Fitting a nanobody to the side of a helix bundle

A helical surface that mixes greasy and charged side chains poses a chemical problem: a binder must cover the hydrocarbon without stripping water from charges it cannot pair. The target here was a four helix bundle protein from Bacteroidota, possibly a single domain of it, and the binder was a 115-residue nanobody. All structures and binding outcomes came from computation, not measurement.

Target sequence: MKGSENIIVKLTFDFALEIINYCETLEANKRFVIANQLLKSGTSIGTNVREAQNAESKKDFIHKFKIAAKEIEETIYWLDLCHFSKSYPDCSHLKTQIQPITKIIKI

Starting nanobody: QVQLVESGGGLVQAGGSLRLSCAASGFTIIRKVLYWYRQAPGKEREWVAAIVQKTGETEYADSVKGRFTISRDNAKNTVYLQMNSLKPEDTAVYYCYVYKGRSYWGQGTQVTVSA

Computed backbone of the complex, before any changes:
């Protein structure tokens, strides 16, 4: 696989892979609605970061990162729901992995 | 076997310095992002710093920016965390972390900063 060596691109790509793995576990446990929402928000962080790498203006770059920030907040919300739902698979590794992404993208 | 081993923790007075090391084995770190996290008693594990091994690009949590420096020695397959101007709030177990198909954590090294 070829990709940018930019820290945020790498972080968000690795996070997206773990999101996919976790969502497959949710689907195996018939949690289809949450899995779909989490998959969309969790992987959209990386897509917007990737699009920002090709931004043609500073305004476009900032806009893509603002979208990524909104996807982060949605993803955290879904992860919190999974965390506090008694019967859901453990997601602590995702809650840990999103921390540096949140910090780097917010602002 | 993927393994991360932290070292360099200890007891230090506020304002002091420590240097942590994370030696990696069973894989080469050059294509990876290496992280430091920490966990204070009764608190959740929190991210501290990250470094892209190939490029040397770094990022830090706000609470440590300007005081801590993450670095690497790719020839030694090792990552460092230089901690300066230490505060009692920096007291925690410090963990090295890498993602390589799954999450790998080191055993942790204790840092205690006394007032």
């Amino acid at each position: 696989m070829k990709g940018s060596e930019n820290i945020i691109v790498k972080l968000t790509f690795d996070f997206a892979l773990e999101i996919i793995n976790y969502c497959e576990t949710l689907e195996a446990n018939k949690r289809f609605v949450i899995a779909n929402q989490l998959l969309k928000s969790g992987t959209s962080i990386g897509t917007n970061v990737r699009e920002a790498q090709n931004a043609e203006s500073k305004k476009d770059f900032i806009h893509k990162f603002k979208i990524a920030a909104k996807e982060i907040e949605e993803t955290i919300y879904w992860l919190d729901l999974c965390h506090f739902s008694k019967s859901y698979p453990d997601c602590s590794h995702l809650k840990t992995q999103i921390q540096p992404i949140t910090k780097i993208i917010k602002i | 076997q993927v393994q991360l081993v932290e070292s360099g923790g200890g007891l230090v007075q506020a304002g002091g310095s420590l240097r942590l090391s994370c030696a990696a084995s069973g894989f080469t770190i050059i294509r990876k992002v290496l992280y430091w996290y920490r966990q204070a008693p009764g608190k959740e594990r929190e991210w501290v710093a990250a470094i892209v091994q190939k490029t040397g690009e770094t990022e830090y949590a706000d609470s440590v920016k300007g005081r801590f420096t993450i670095s690497r020695d790719n020839a030694k397959n090792t990552v460092y965390l230089q901690m300066n101007s230490l505060k009692p709030e920096d007291t925690a177990v410090y963990y090295c972390y890498v993602y390589k198909g799954r999450s790998y954590w080191g055993q942790g090294t204790q840092v205690t900063v006394s007032a």

Numbering runs sequentially along each chain, not by an antibody scheme. The target offered nonpolar I7, L11, P100 and I104 among charged K10, D14, E18 and K103. Each mutant was compared with the template, meaning the best design so far, and every mutation was in the binder.

E59P likely disfavored complex formation, and strongly. In CDR2, E59 had lain against target I7 and I104, whereas the mutant had no reliable docked structure. Proline restricts the backbone and lacks an amide hydrogen, so it may have distorted this segment.

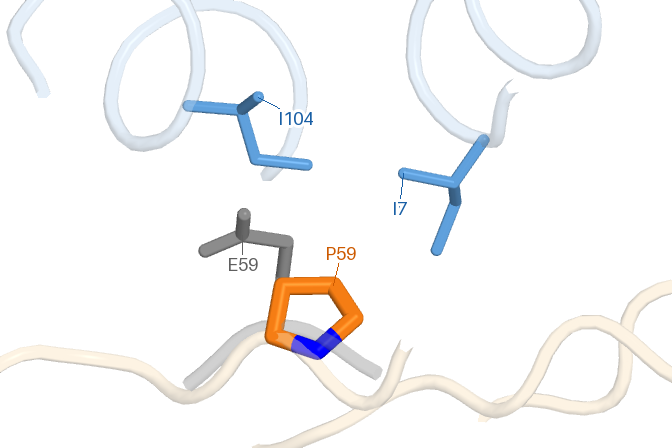
E59P by target I7 and I104, with the old side chain gray, the new one orange and target residues blue. Dashes in these pictures mark polar contacts in a single prediction; the description keeps to bonds found in a majority of the models.

With V52F in CDR2, the binder was predicted to hold the target far more loosely. The valine had touched target I7 and K10, and the mutant could not be placed with confidence. A phenyl ring was perhaps too bulky there.

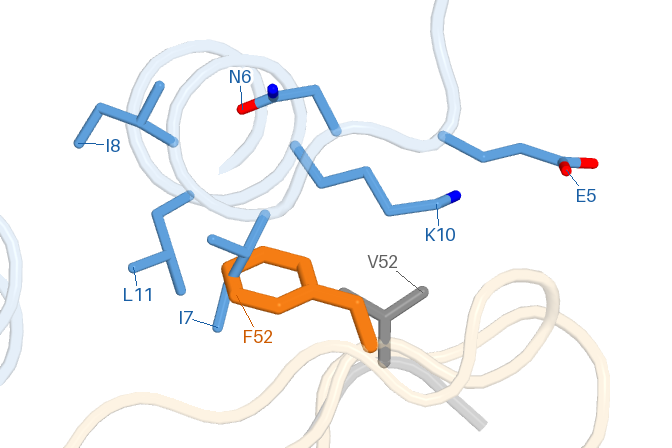
V52F overlaid on the template's pose, near target I7, K10 and L11.

Y97H with Y99W, both in CDR3, was expected to weaken binding greatly. Y97 had only grazed target Q97, while Y99 had rested on target D14 and E18 and hydrogen-bonded to the latter. No dependable pose emerged, and the two ring swaps could not be judged separately.

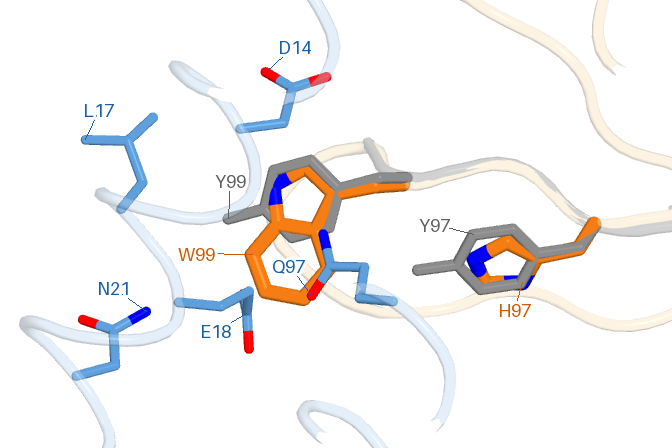
Y97H and Y99W overlaid on the template's pose, with target D14, E18 and Q97.

The A50K, Y99Q mutant looked like a much worse binder in the model, with no settled pose. A50 in CDR2 had just reached target I7, so lysine may have forced length and charge against a nonpolar surface. Glutamine also removed the ring beside target D14 and E18, and either change could have been responsible.

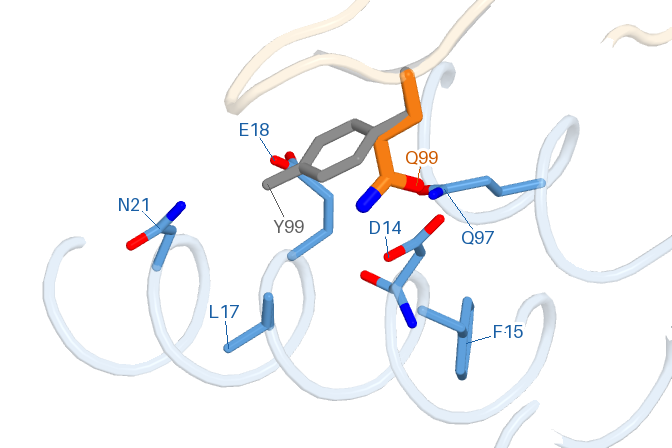
Y99Q overlaid on the template's pose, near target D14 and E18.

E59M was computed to be probably a worse binder. Methionine kept the contacts with target I7 and I104, and binder W47 also reached I104, so packing did not explain the decline. The carboxylate may have helped electrostatically on this lysine-bearing face.

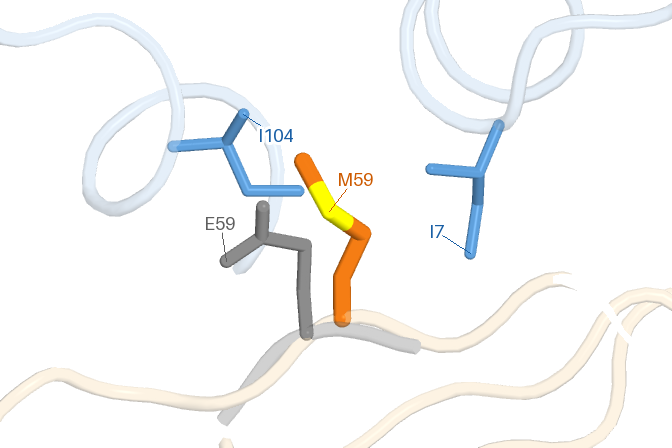
E59M beside target I7 and I104.

E57S in CDR2 appeared to have essentially no effect on predicted binding. The glutamate had touched target N6 and hydrogen-bonded to the backbone of I7. Serine met target G3 and bonded to its backbone instead, while binder W47 reached target I104. The trade seemed even, and the template stayed.

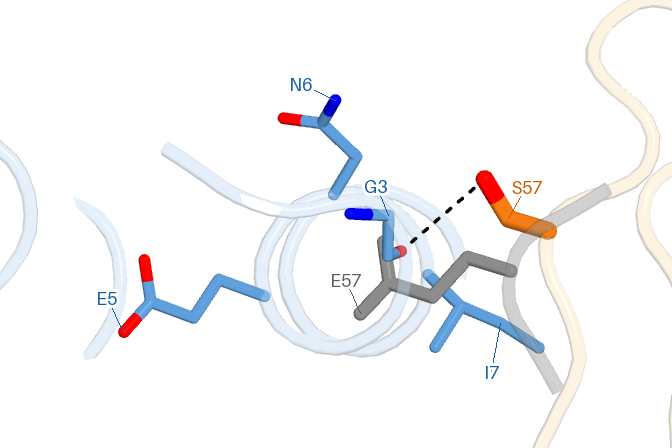
E57S with target G3, N6 and I7.

Y99K likely disfavored complex formation by a wide margin. Lysine might seem a natural partner for target D14 and E18, which the tyrosine had touched, but no convincing pose was found. Perhaps a long polar chain fitted poorly here, whatever its charge.

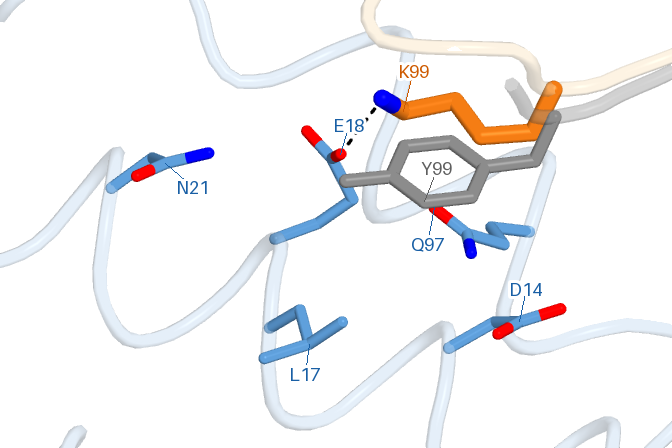
Y99K near target D14 and E18.

Given Y97W and G101D in CDR3, the binder was predicted to hold the target about as before. Tryptophan settled against target T96 and Q97, more fully than tyrosine had, while aspartate lost the glycine's faint contact with target E18. The effects may have been small or have cancelled, and neither mutation was kept.

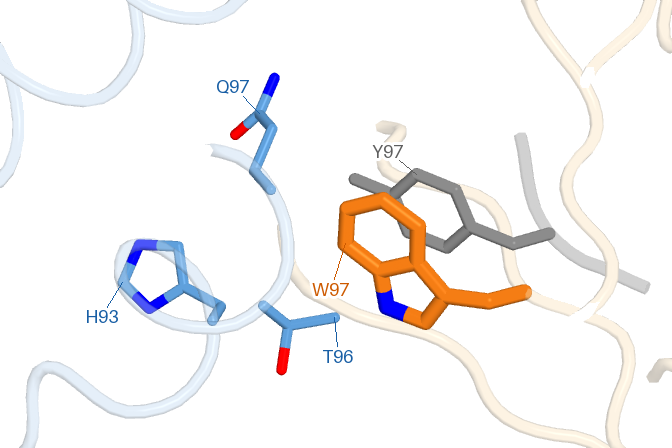
Y97W with target H93, T96 and Q97.

A50F with G101R was expected to weaken binding sharply. Two tiny residues, at the edge of target I7 and E18 respectively, became large ones, and the complex lost any well-defined arrangement. Crowding was plausible, though neither position was isolated.

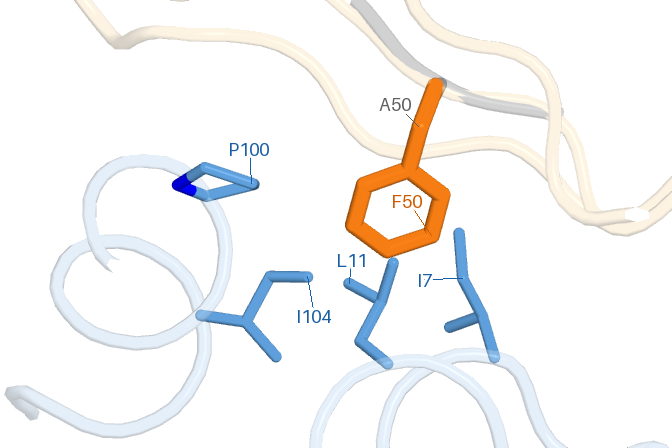
A50F overlaid on the template's pose, among target I7, L11, P100 and I104.

The Q53L mutant looked like a far better binder in the model and became the template. Neither residue at this CDR2 position touched the target consistently. Binder W47 gained contact with target I104, but that had also happened in E59M and E57S without benefit. The contacts therefore left the gain unexplained, although leucine may have steadied the loop.

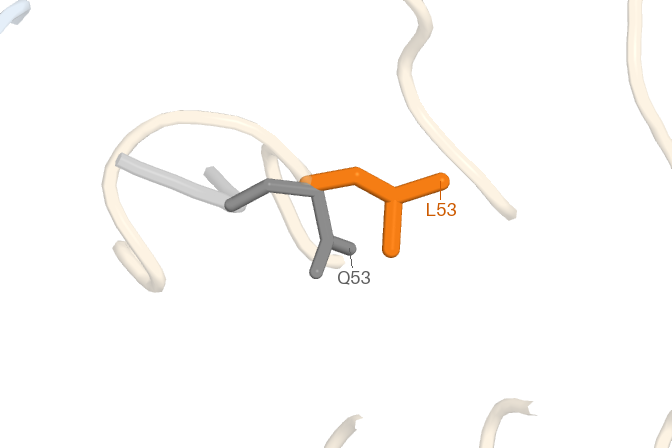
Q53L, with no target residue close enough to be drawn.

V33F with Y99A was computed to be probably a better binder, and both mutations joined Q53L in the template. In CDR1, V33 had touched target K10 and L11, and phenylalanine extended that coverage to I7 and D14. Y99, by then against target E18 and H93, gave up its hydrogen bond to E18, and alanine rested on target Q97.

Nearby, binder K32 formed a salt bridge with target E18, binder E57 left target N6 and paired with K10, and binder Y37 reached target Q99. Shrinking one side chain may have made room for enlarging the other, but the credit belonged to the pair.

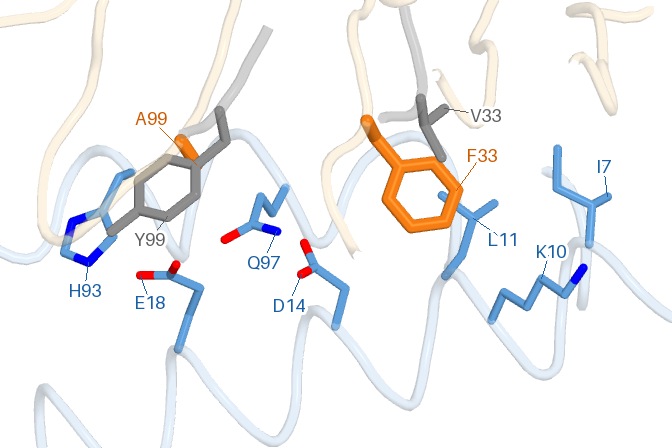
V33F and Y99A with target I7, K10, L11, D14, E18 and Q97.

V52L with A99Q appeared to impair predicted binding severely. The valine had sat on target I7 and the alanine on target Q97, and the mutant had no trustworthy pose. Both enlargements echoed earlier losses, suggesting limited room at one or both positions.

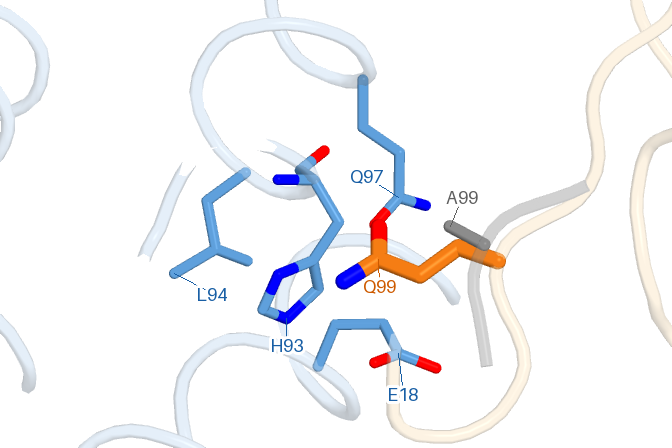
A99Q overlaid on the template's pose, near target E18, H93 and Q97.

K32R in CDR1 likely left complex formation unaffected and was not adopted. Lysine had paired with target E18, while the broader guanidinium of arginine bridged to both D14 and E18. An added salt bridge can bring little when water already solvates the charges well.

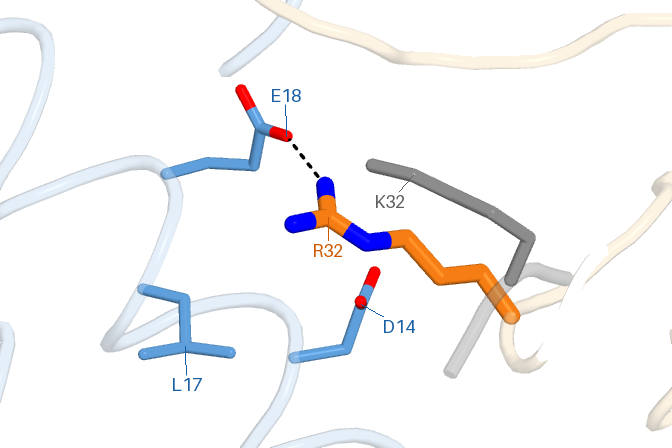
K32R with target D14 and E18.

With S103D in CDR3, the binder was predicted to hold the target much as before, so serine stayed. Aspartate preserved the packing on target H93 and the hydrogen bond to its backbone, and added one to target S92. Binder D62 also paired with target K106. Repulsion between the new carboxylate and target D90 may have offset these gains.

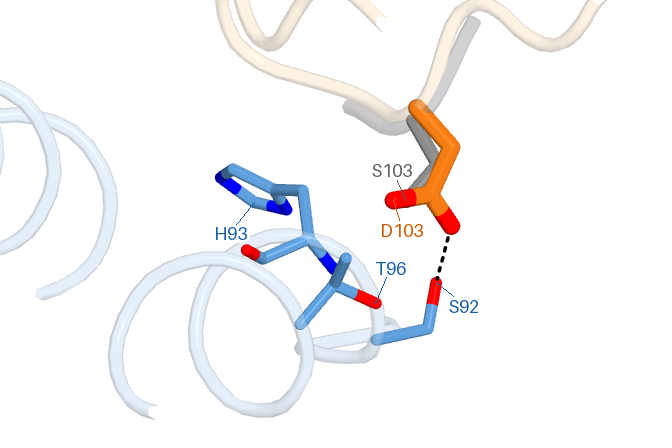
S103D with target S92, H93 and T96.

I30S in CDR1 was expected to leave binding roughly as it was, and the template stood. Neither residue made lasting contact with the target. Binder K32 lost its salt bridge to target E18, while binder D62 gained one to target K106.

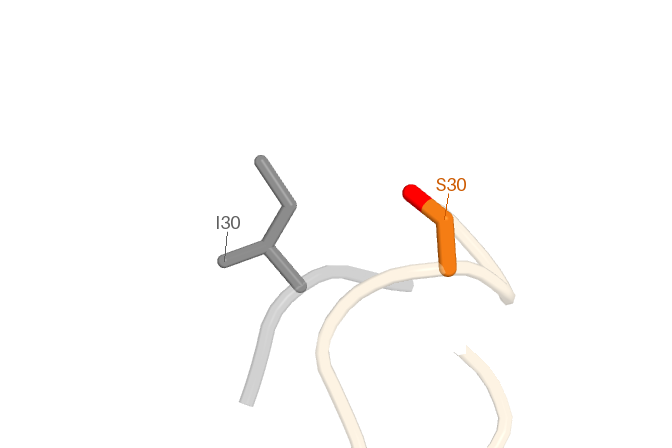
I30S, with the template overlaid on the mutant's pose and no target residue close enough to be drawn.

The Y35I mutant looked like a much worse binder in the model. This CDR1 tyrosine had covered target L11 and P100, whereas isoleucine lost L11 and scarcely reached P100. Being hydrophobic was apparently not enough without the ring's reach and flat face.

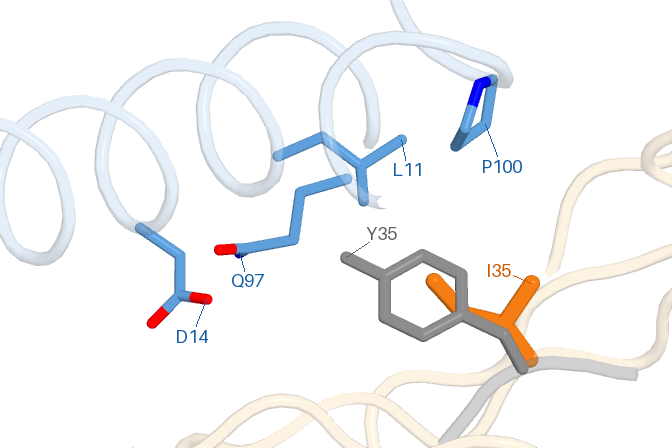
Y35I with target L11 and P100.

K100D in CDR3 was computed to be probably a neutral change and was not kept. Lysine had only brushed target E18, and aspartate put a like charge near it. That the reversal mattered so little suggested a loose, solvated position.

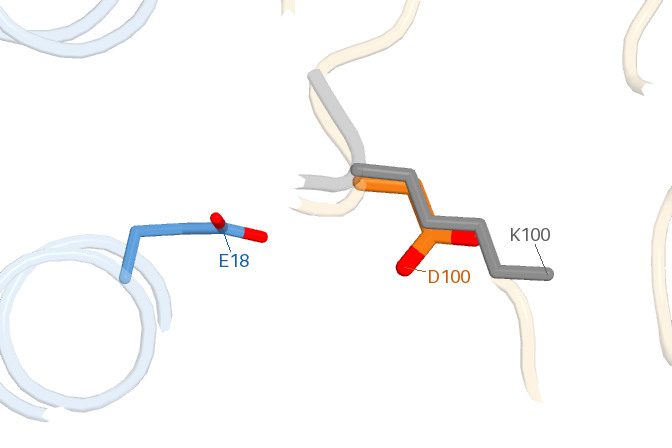
K100D near target E18.

E57K with S103G appeared to impair predicted binding badly, leaving no credible pose. Lysine replaced the acidic partner of target K10 with a like charge, and glycine removed the side chain that had lain on target H93. Repulsion, a looser loop or both could have been the cause.

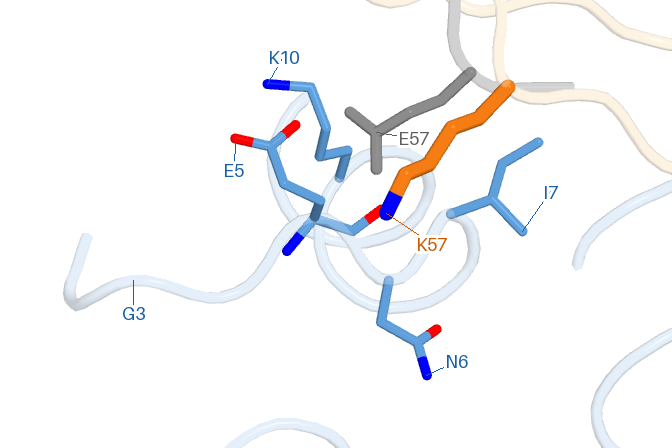
E57K with target N6, I7 and K10.

S103N likely disfavored complex formation. Asparagine still touched target H93 and hydrogen-bonded to S92, but lost the bond to the H93 backbone that serine and aspartate had both made. Binder K32 also parted from target E18, and binder F33 from target I7, suggesting a shift across the interface.

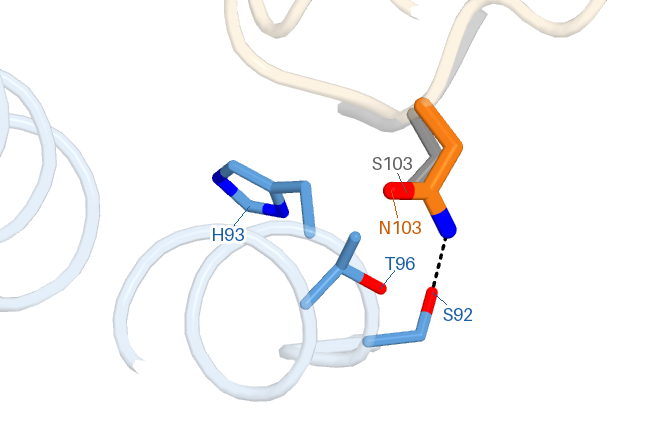
S103N with target S92, H93 and T96.

The best design overall carried V33F, Q53L and Y99A. It had a confidently modelled interface and was predicted to bind far better than the starting nanobody.

Final nanobody: QVQLVESGGGLVQAGGSLRLSCAASGFTIIRKFLYWYRQAPGKEREWVAAIVLKTGETEYADSVKGRFTISRDNAKNTVYLQMNSLKPEDTAVYYCYVAKGRSYWGQGTQVTVSA

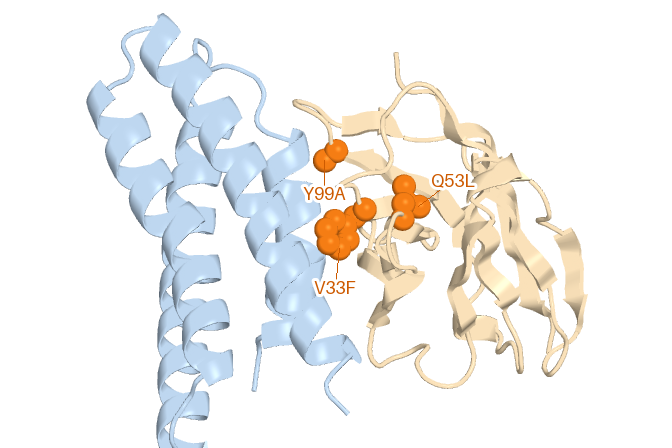
The final complex, with the target pale blue, the binder pale orange and the mutated side chains as orange spheres.

The predictions favored aromatic cover for this target's nonpolar patch: binder F33 over I7, K10 and L11, Y35 over L11 and P100, and framework W47 over P100, K103 and I104. Binder Y37, Y97 and W105 gathered around target T96, although the framework contacts were never tested by mutation. Small residues were preferred at binder positions 50 and 52, as was alanine at 99 when paired with F33, though much of that evidence came from double mutants. Leucine was strongly favored at 53 despite making no steady contact.

Among polar binder residues, the predictions favored glutamate at 59 and a side chain at 103 that kept the hydrogen bond to the target H93 backbone. Binder E57 and K32 complemented target K10 and E18, but extra salt bridges brought no evident gain. The changes to avoid were proline or methionine at 59, phenylalanine at 52, lysine at 99, asparagine at 103 and isoleucine in place of the ring at 35, with lysine at 57 also suspect.